The target was a YceI family protein from Aldersonia.

Target sequence: MTELTTTAAQPVASGRWTIDCTESTATFAVRDLGRTVNGSVPVSSGEICFDRDGRLVSVCGTVDLAAIDTGNQRRDKDLRNPRFLDLDTHSSARFVADEITPDSDGWAVAGTLTMRGTPVPVCFHAHRDPEVSGLVVRAEARVDRREFGIRAPRVLIGHTITMRISATLVPAP

Starting minibinder: SMTEEELWDRAYDLMLEAFASADDDKAAERLFSELRRVFNRLVAASDDDEEVREIWREFRREFRRYRRRRRGGGDDDFD

Co-folded model of the target and the binder:
């Protein structure tokens, strides 16, 4: 095996790139009674595409909400309830980009996140990790849970969910 | 003795029960009294006691509003 030497981030080959679900994470944070609750959901699929000019032109991804883990088994059970995530009916969340705008550090990826059967506009701010020779993209977005119909007293669950993605990508077959 | 973390967990459970029992005046009075006691302990345990006091005031406002709506026969409505 020839040793790979990286002097700077390598140009990204055009075409489709598929998320490596085992090497990728999707996490979130929300305020719960004056505390920050952190949780994770498994990534179940994802794909991005670059054109010949190196522009990011498409993004989609899906997470398995039914496997949510907040570090508290009782909270995870409660989240399945129709009052919260309604996981028996809506076990996944899916994001599809509508418009991708490059910026100085990466991309603004505006799209639609569908959760609880409700499509909501969301913008991820994303960048490529420059310290990795492969393709790793990190992204963050904020959304108001009420847009998905998650109605709970604000005193119990804060309105803003902060979502973070770390996507390890490999060329698509 | 309960840790601050355990006190927050207890407060969470009591608040859920209070909203679920909003139509039952006897239960609501009992739950409100116990919540007040838990919050007094949280104020004593917390580095930021004003934040804890604000959460308590917010709960009181939200719970009273919710009970009024329930007594009027309306659906659940959280502002």
């Amino acid at each position: 095996m020839t040793e790979l030497t990286t002097t700077a981030a390598q140009p990204v080959a055009s075409g489709r790139w598929t998320i490596d679900c085992t090497e990728s994470t999707a996490t979130f944070a929300v305020r719960d009674l004056g505390r920050t609750v952190n949780g994770s959901v498994p990534v179940s699929s994802g794909e991005i595409c670059f054109d010949r000019d190196g522009r990011l032109v498409s993004v989609c991804g899906t997470v398995d909400l039914a496997a949510i883990d907040t570090g508290n088994q009782r909270r995870d059970k409660d989240l399945r309830n129709p009052r919260f995530l309604d996981l028996d009916t809506h076990s996944s969340a899916r994001f599809v980009a509508d418009e991708i705008t490059p910026d100085s550090d990466g991309w603004a990826v505006a799209g639609t996140l569908t959760m609880r059967g409700t499509p909501v506009p969301v913008c991820f701010h994303a960048h490529r990790d420059p310290e990795v020779s492969g393709l790793v993209v990190r992204a963050e977005a904020r959304v108001d849970r009420r847009e998905f119909g998650i109605r709970a007293p604000r005193v119990l669950i804060g309105h803003t969910i902060t979502m973070r993605i770390s996507a390890t990508l490999v060329p698509a077959p | 003795s309960m840790t601050e973390e355990e006190l927050w967990d207890r407060a969470y459970d009591l608040m859920l029960e209070a909203f679920a029992s909003a139509d039952d005046d006897k239960a609501a009075e009992r739950l409100f009294s116990e919540l007040r006691r838990v919050f007094n302990r949280l104020v004593a345990a917390s580095d930021d006691d004003e934040e804890v006091r604000e959460i308590w005031r917010e709960f009181r406002r939200e719970f009273r509003r919710y009970r009024r709506r329930r007594r009027g026969g309306g659906d659940d409505d959280f502002d």

Every structure and binding outcome described here came from computation rather than experiment.

The first round introduced I55V/E62Q, and the modelled interaction got weaker. In the starting binder's third helix, Ile55 rested against target Leu33, while Glu62 touched target Pro153 and hydrogen-bonded to the backbone of Arg154 and Val155. The variant could not be placed reliably on the target, so neither substitution could be singled out.

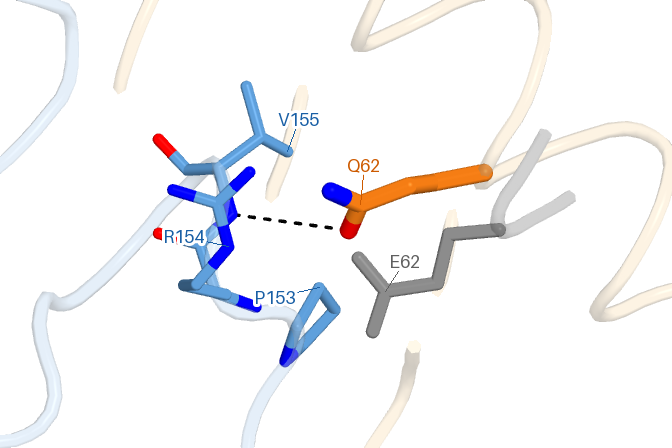
E62Q is shown with the old side chain in gray, the new one in orange, and target Pro153, Arg154 and Val155 in blue. The close-ups each come from a single predicted structure, whose polar contacts are dashed; some don't hold up in repeat predictions, and the text doesn't count them.

Round two, again from the starting design, tried I55Y/E58W, which was expected to reduce affinity. Binder Glu58 had formed a salt bridge with target Arg154 and touched Val155. Two bulky aromatics may have crowded this face of the helix, but the binding geometry was too uncertain to tell.

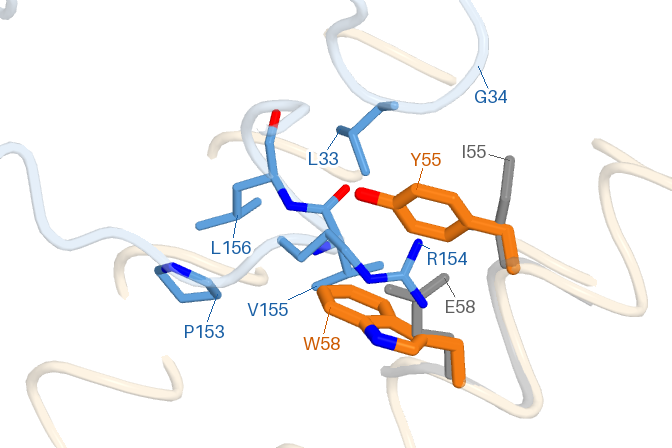
I55Y/E58W is laid onto the earlier design's pose, near target Leu33, Gly34 and Pro153 through Leu156.

With E58D/R65E, the modelled interaction stayed about the same. The binder's shorter Asp58 lost the salt bridge to target Arg154 and only grazed Val155, suggesting that the bridge was dispensable. Binder position 65 had no lasting contact before or after. The starting design remained the running best.

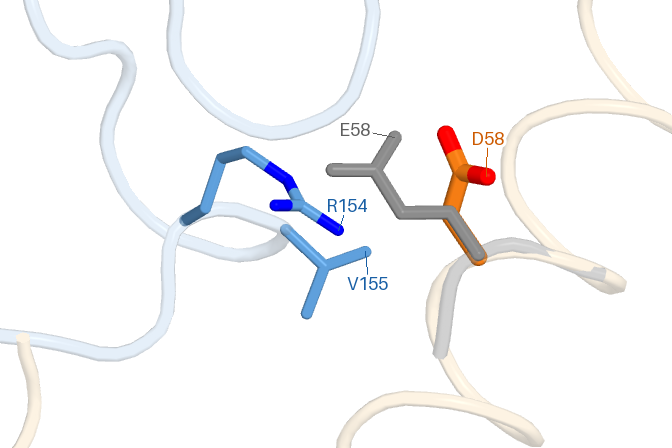
E58D is shown beside target Arg154 and Val155.

Round four made D9F in the first helix, and the modelled interaction became much stronger. Binder Asp9 had lacked a steady partner, whereas Phe9 lay against target Asn72 and Arg74, plausibly because a flat ring can cover part of an arginine side chain. Elsewhere, binder Asp79 gained a backbone hydrogen bond to target His159, and binder Glu58 lost its contacts. This became the running best.

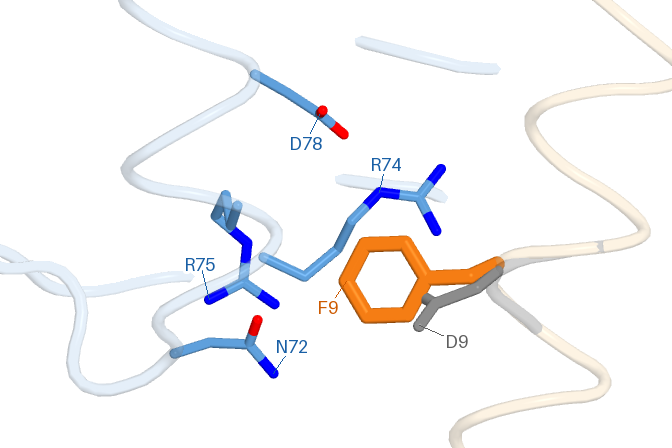
D9F is shown with the old binder laid onto the new pose, near target Asn72, Arg74, Arg75 and Asp78.

Next came W8R/Y12F, a pair expected to enhance affinity. Binder Arg8 kept tryptophan's contacts with target Leu33 and Arg35 and added a hydrogen bond to the Leu33 backbone. New salt bridges from binder Glu4 and Glu51 to target Arg35 may have offset the closeness of the two positive charges. Binder Tyr12 had touched target Leu33 and Leu156; without the hydroxyl, Phe12 settled among the target's hydrophobic Phe84, Leu156 and Ile157. Both substitutions were carried forward, their separate contributions unknown.

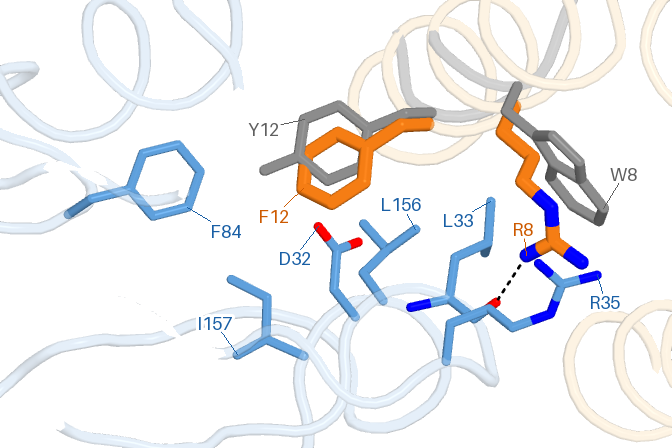
W8R/Y12F is shown with target Asp32, Leu33, Arg35, Phe84, Leu156 and Ile157.

In round six, E51Q/I55T strengthened the modelled interaction. Binder Gln51 traded the salt bridge with target Arg35 for hydrogen bonds to the backbone of Leu33 and Gly34. Binder Ile55 had only leaned on those two residues, while Thr55 both touched Leu33 and hydrogen-bonded to its backbone. Neutral polar groups seemed to suit this target loop, though neither substitution was tested alone. The pair joined the running best.

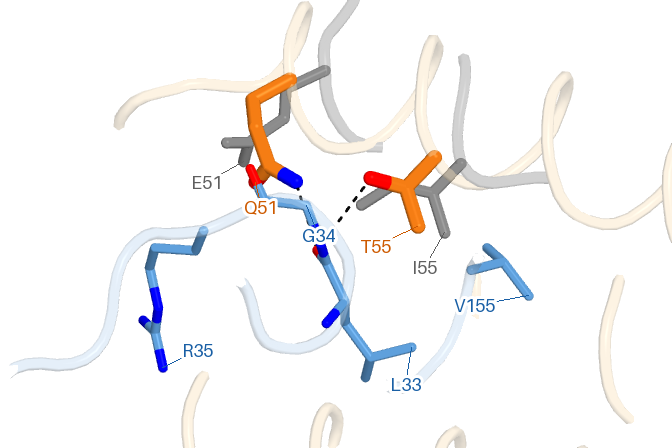
E51Q/I55T appears beside target Leu33, Gly34, Arg35 and Val155.

E62D followed and was expected to reduce affinity. Binder Asp62 formed a salt bridge with target Arg154 but lost glutamate's packing and its hydrogen bonds to the Arg154 and Val155 backbone. The binder's tail also shifted, from target Arg151 toward Arg145 and Arg146. Since the charge was unchanged, the likely problem was a side chain one methylene too short.

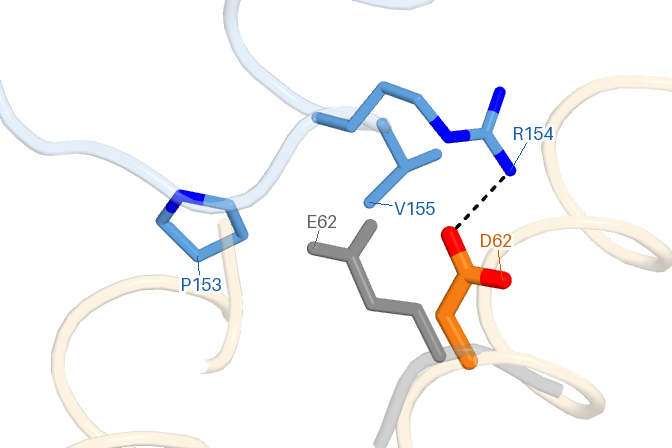
E62D is shown next to target Pro153, Arg154 and Val155.

Round eight tried the reversion F9D, leaving predicted affinity essentially unchanged. Binder Phe9 had by then covered target Asn72, Arg74 and Arg75; Asp9 hydrogen-bonded to Asn72 and still touched Arg74. Aspartate had found no such partners in the starting design, so the intervening substitutions may have made the ring less important. The running best kept Phe9.

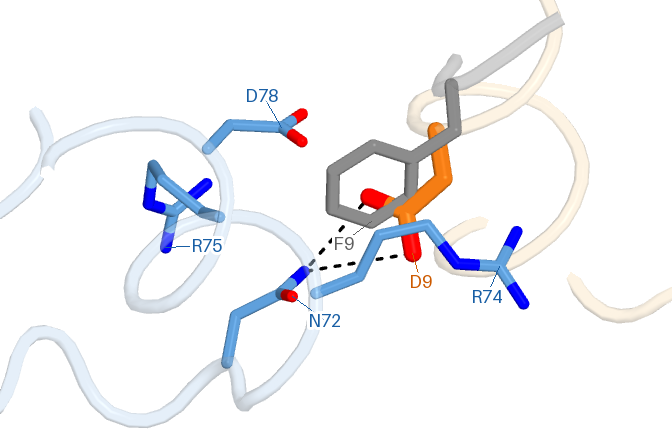
F9D is shown with target Asn72, Arg74, Arg75 and Asp78.

After F12I/F78I, the modelled interaction was weaker. Binder Ile12 still reached target Leu33 and Leu156, but no longer Phe84 or Ile157. In the binder's tail, Ile78 kept target Ala152 and Pro153 but lost Arg151, whose salt bridge with binder Asp76 also disappeared. The smaller side chains apparently covered less surface, and either could have been responsible.

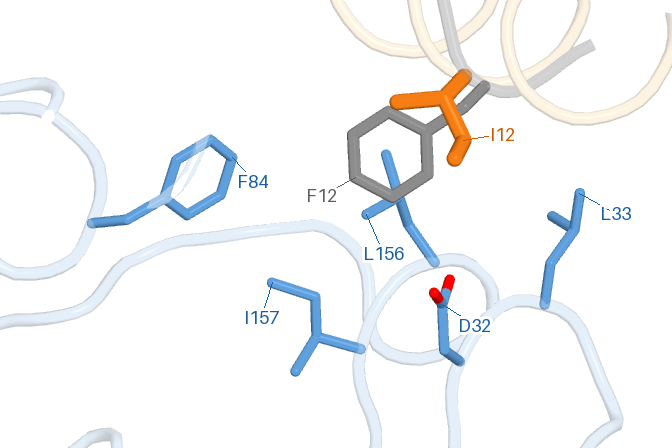
F12I appears among target Asp32, Leu33, Phe84, Leu156 and Ile157.

The tenth round, L16E, made little difference to expected affinity. Leu16, in the binder's first helix, had rested on target Arg83 and Leu156, whereas Glu16 formed a salt bridge with Arg83. Charge pairing seemed to compensate for lost packing, and the running best stood.

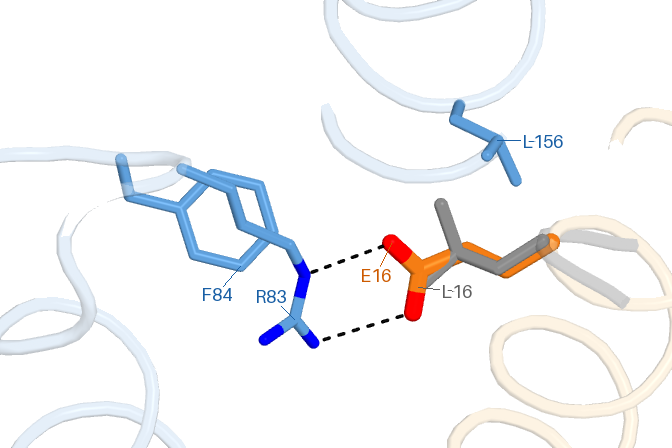
L16E is shown beside target Arg83, Phe84 and Leu156.

With M15I, the modelled interaction held about level. Binder Met15 had spanned target Leu33 and Leu156, while the branched Ile15 reached only Leu156. Other binder residues already touched Leu33, perhaps cushioning the loss. Methionine was retained.

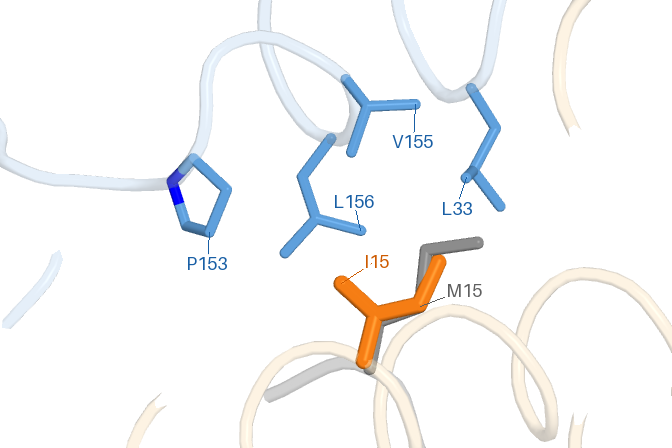
M15I is shown with target Leu33, Pro153, Val155 and Leu156.

Round twelve combined E4R/D13N, and expected affinity fell. Binder Glu4 and Asp13 had formed salt bridges with target Arg35 and Arg74, respectively, and neither replacement kept a stable contact. Binder Arg8 gained a hydrogen bond to the backbone of target Asp32, but that apparently did not make up for removing both acids from an arginine-rich surface.

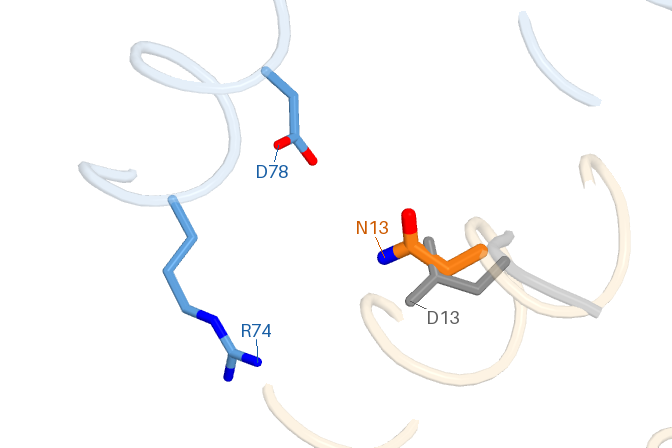
D13N appears next to target Arg74 and Asp78.

E62V, in round thirteen, made the modelled interaction much weaker. A valine side chain cannot accept hydrogen bonds, and binder Val62 lost all steady contact with the target's Pro153 to Val155 stretch. Binder Glu4, Gln51 and Thr55 also lost polar contacts with the target's Leu33 to Arg35 segment, suggesting that Glu62 helped position the whole binder. Binder Glu58 regained its salt bridge to target Arg154 without rescuing the design.

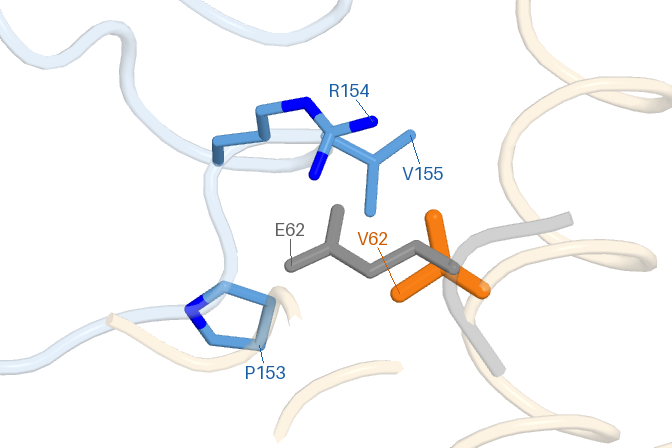
E62V is shown with target Pro153, Arg154 and Val155.

Round fourteen brought L16Q/F78Y, with no appreciable change in predicted affinity. Binder Gln16 replaced leucine's packing with a hydrogen bond to target Arg83. Binder Tyr78 preserved the ring's contacts with target Arg151, Ala152 and Pro153, although binder Asp76 lost its salt bridge to Arg151. The pair seemed tolerated but was not carried forward.

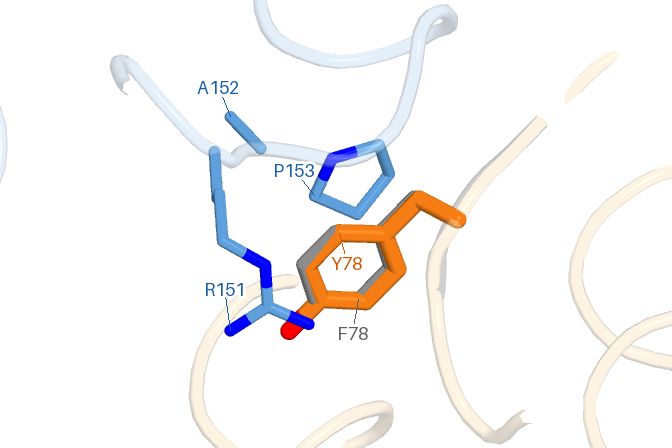
F78Y is shown beside target Arg151, Ala152 and Pro153.

F12L/E58R came next and was expected to reduce affinity sharply. Binder Leu12 touched only target Leu156, and binder Arg58 put a positive charge near target Arg154. Binder Thr55 and Glu62 lost their hydrogen bonds to the backbone of target Leu33 and Arg154, respectively. Poorer hydrophobic coverage and repulsion could both have contributed, but their effects were not separated.

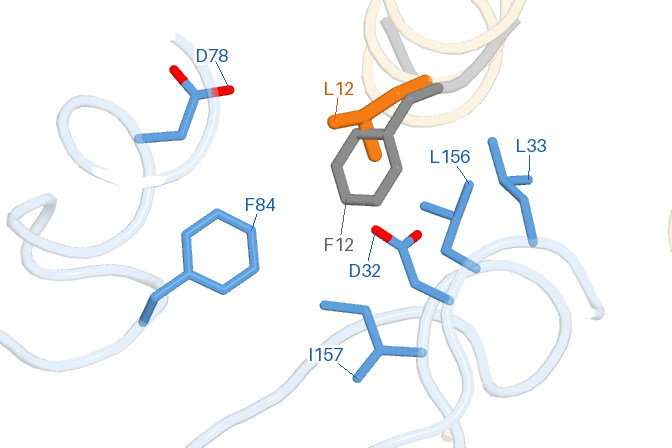
F12L appears among target Asp32, Leu33, Asp78, Phe84, Leu156 and Ile157.

The best design overall came from round six and carried W8R/D9F/Y12F/E51Q/I55T. Its interface was predicted with confidence, and its modelled interaction was much stronger than the starting design's.

Final sequence: SMTEEELRFRAFDLMLEAFASADDDKAAERLFSELRRVFNRLVAASDDDEQVRETWREFRREFRRYRRRRRGGGDDDFD

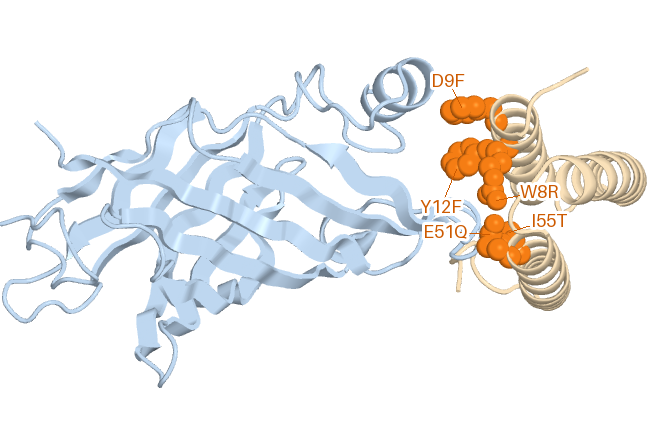
The final complex shows the target in pale blue, the binder in pale orange, and the side chains that differ from the start as orange spheres.

Taken together, the predictions favored a binder that engaged the backbone of two target loops and covered the hydrophobic residues around them. The clearest preference was for glutamate at binder position 62, long enough to reach the backbone of target Arg154 and Val155. On the evidence of paired substitutions, they also favored binder Arg8, Gln51 and Thr55 as hydrogen-bond partners around target Leu33 and Gly34, binder Phe12 against target Phe84, Leu156 and Ile157, an aromatic at binder position 78, and acids at binder positions 4 and 13 facing target arginines.

Binder Phe9 brought a large predicted gain near target Arg74, although aspartate later served about as well, and binder positions 15 and 16 tolerated the alternatives tried. The predictions argued against shortening Glu62 and, less conclusively, against swapping Phe12 for an aliphatic residue, placing bulky aromatics at positions 55 and 58 together, or bringing positive charge next to target Arg154.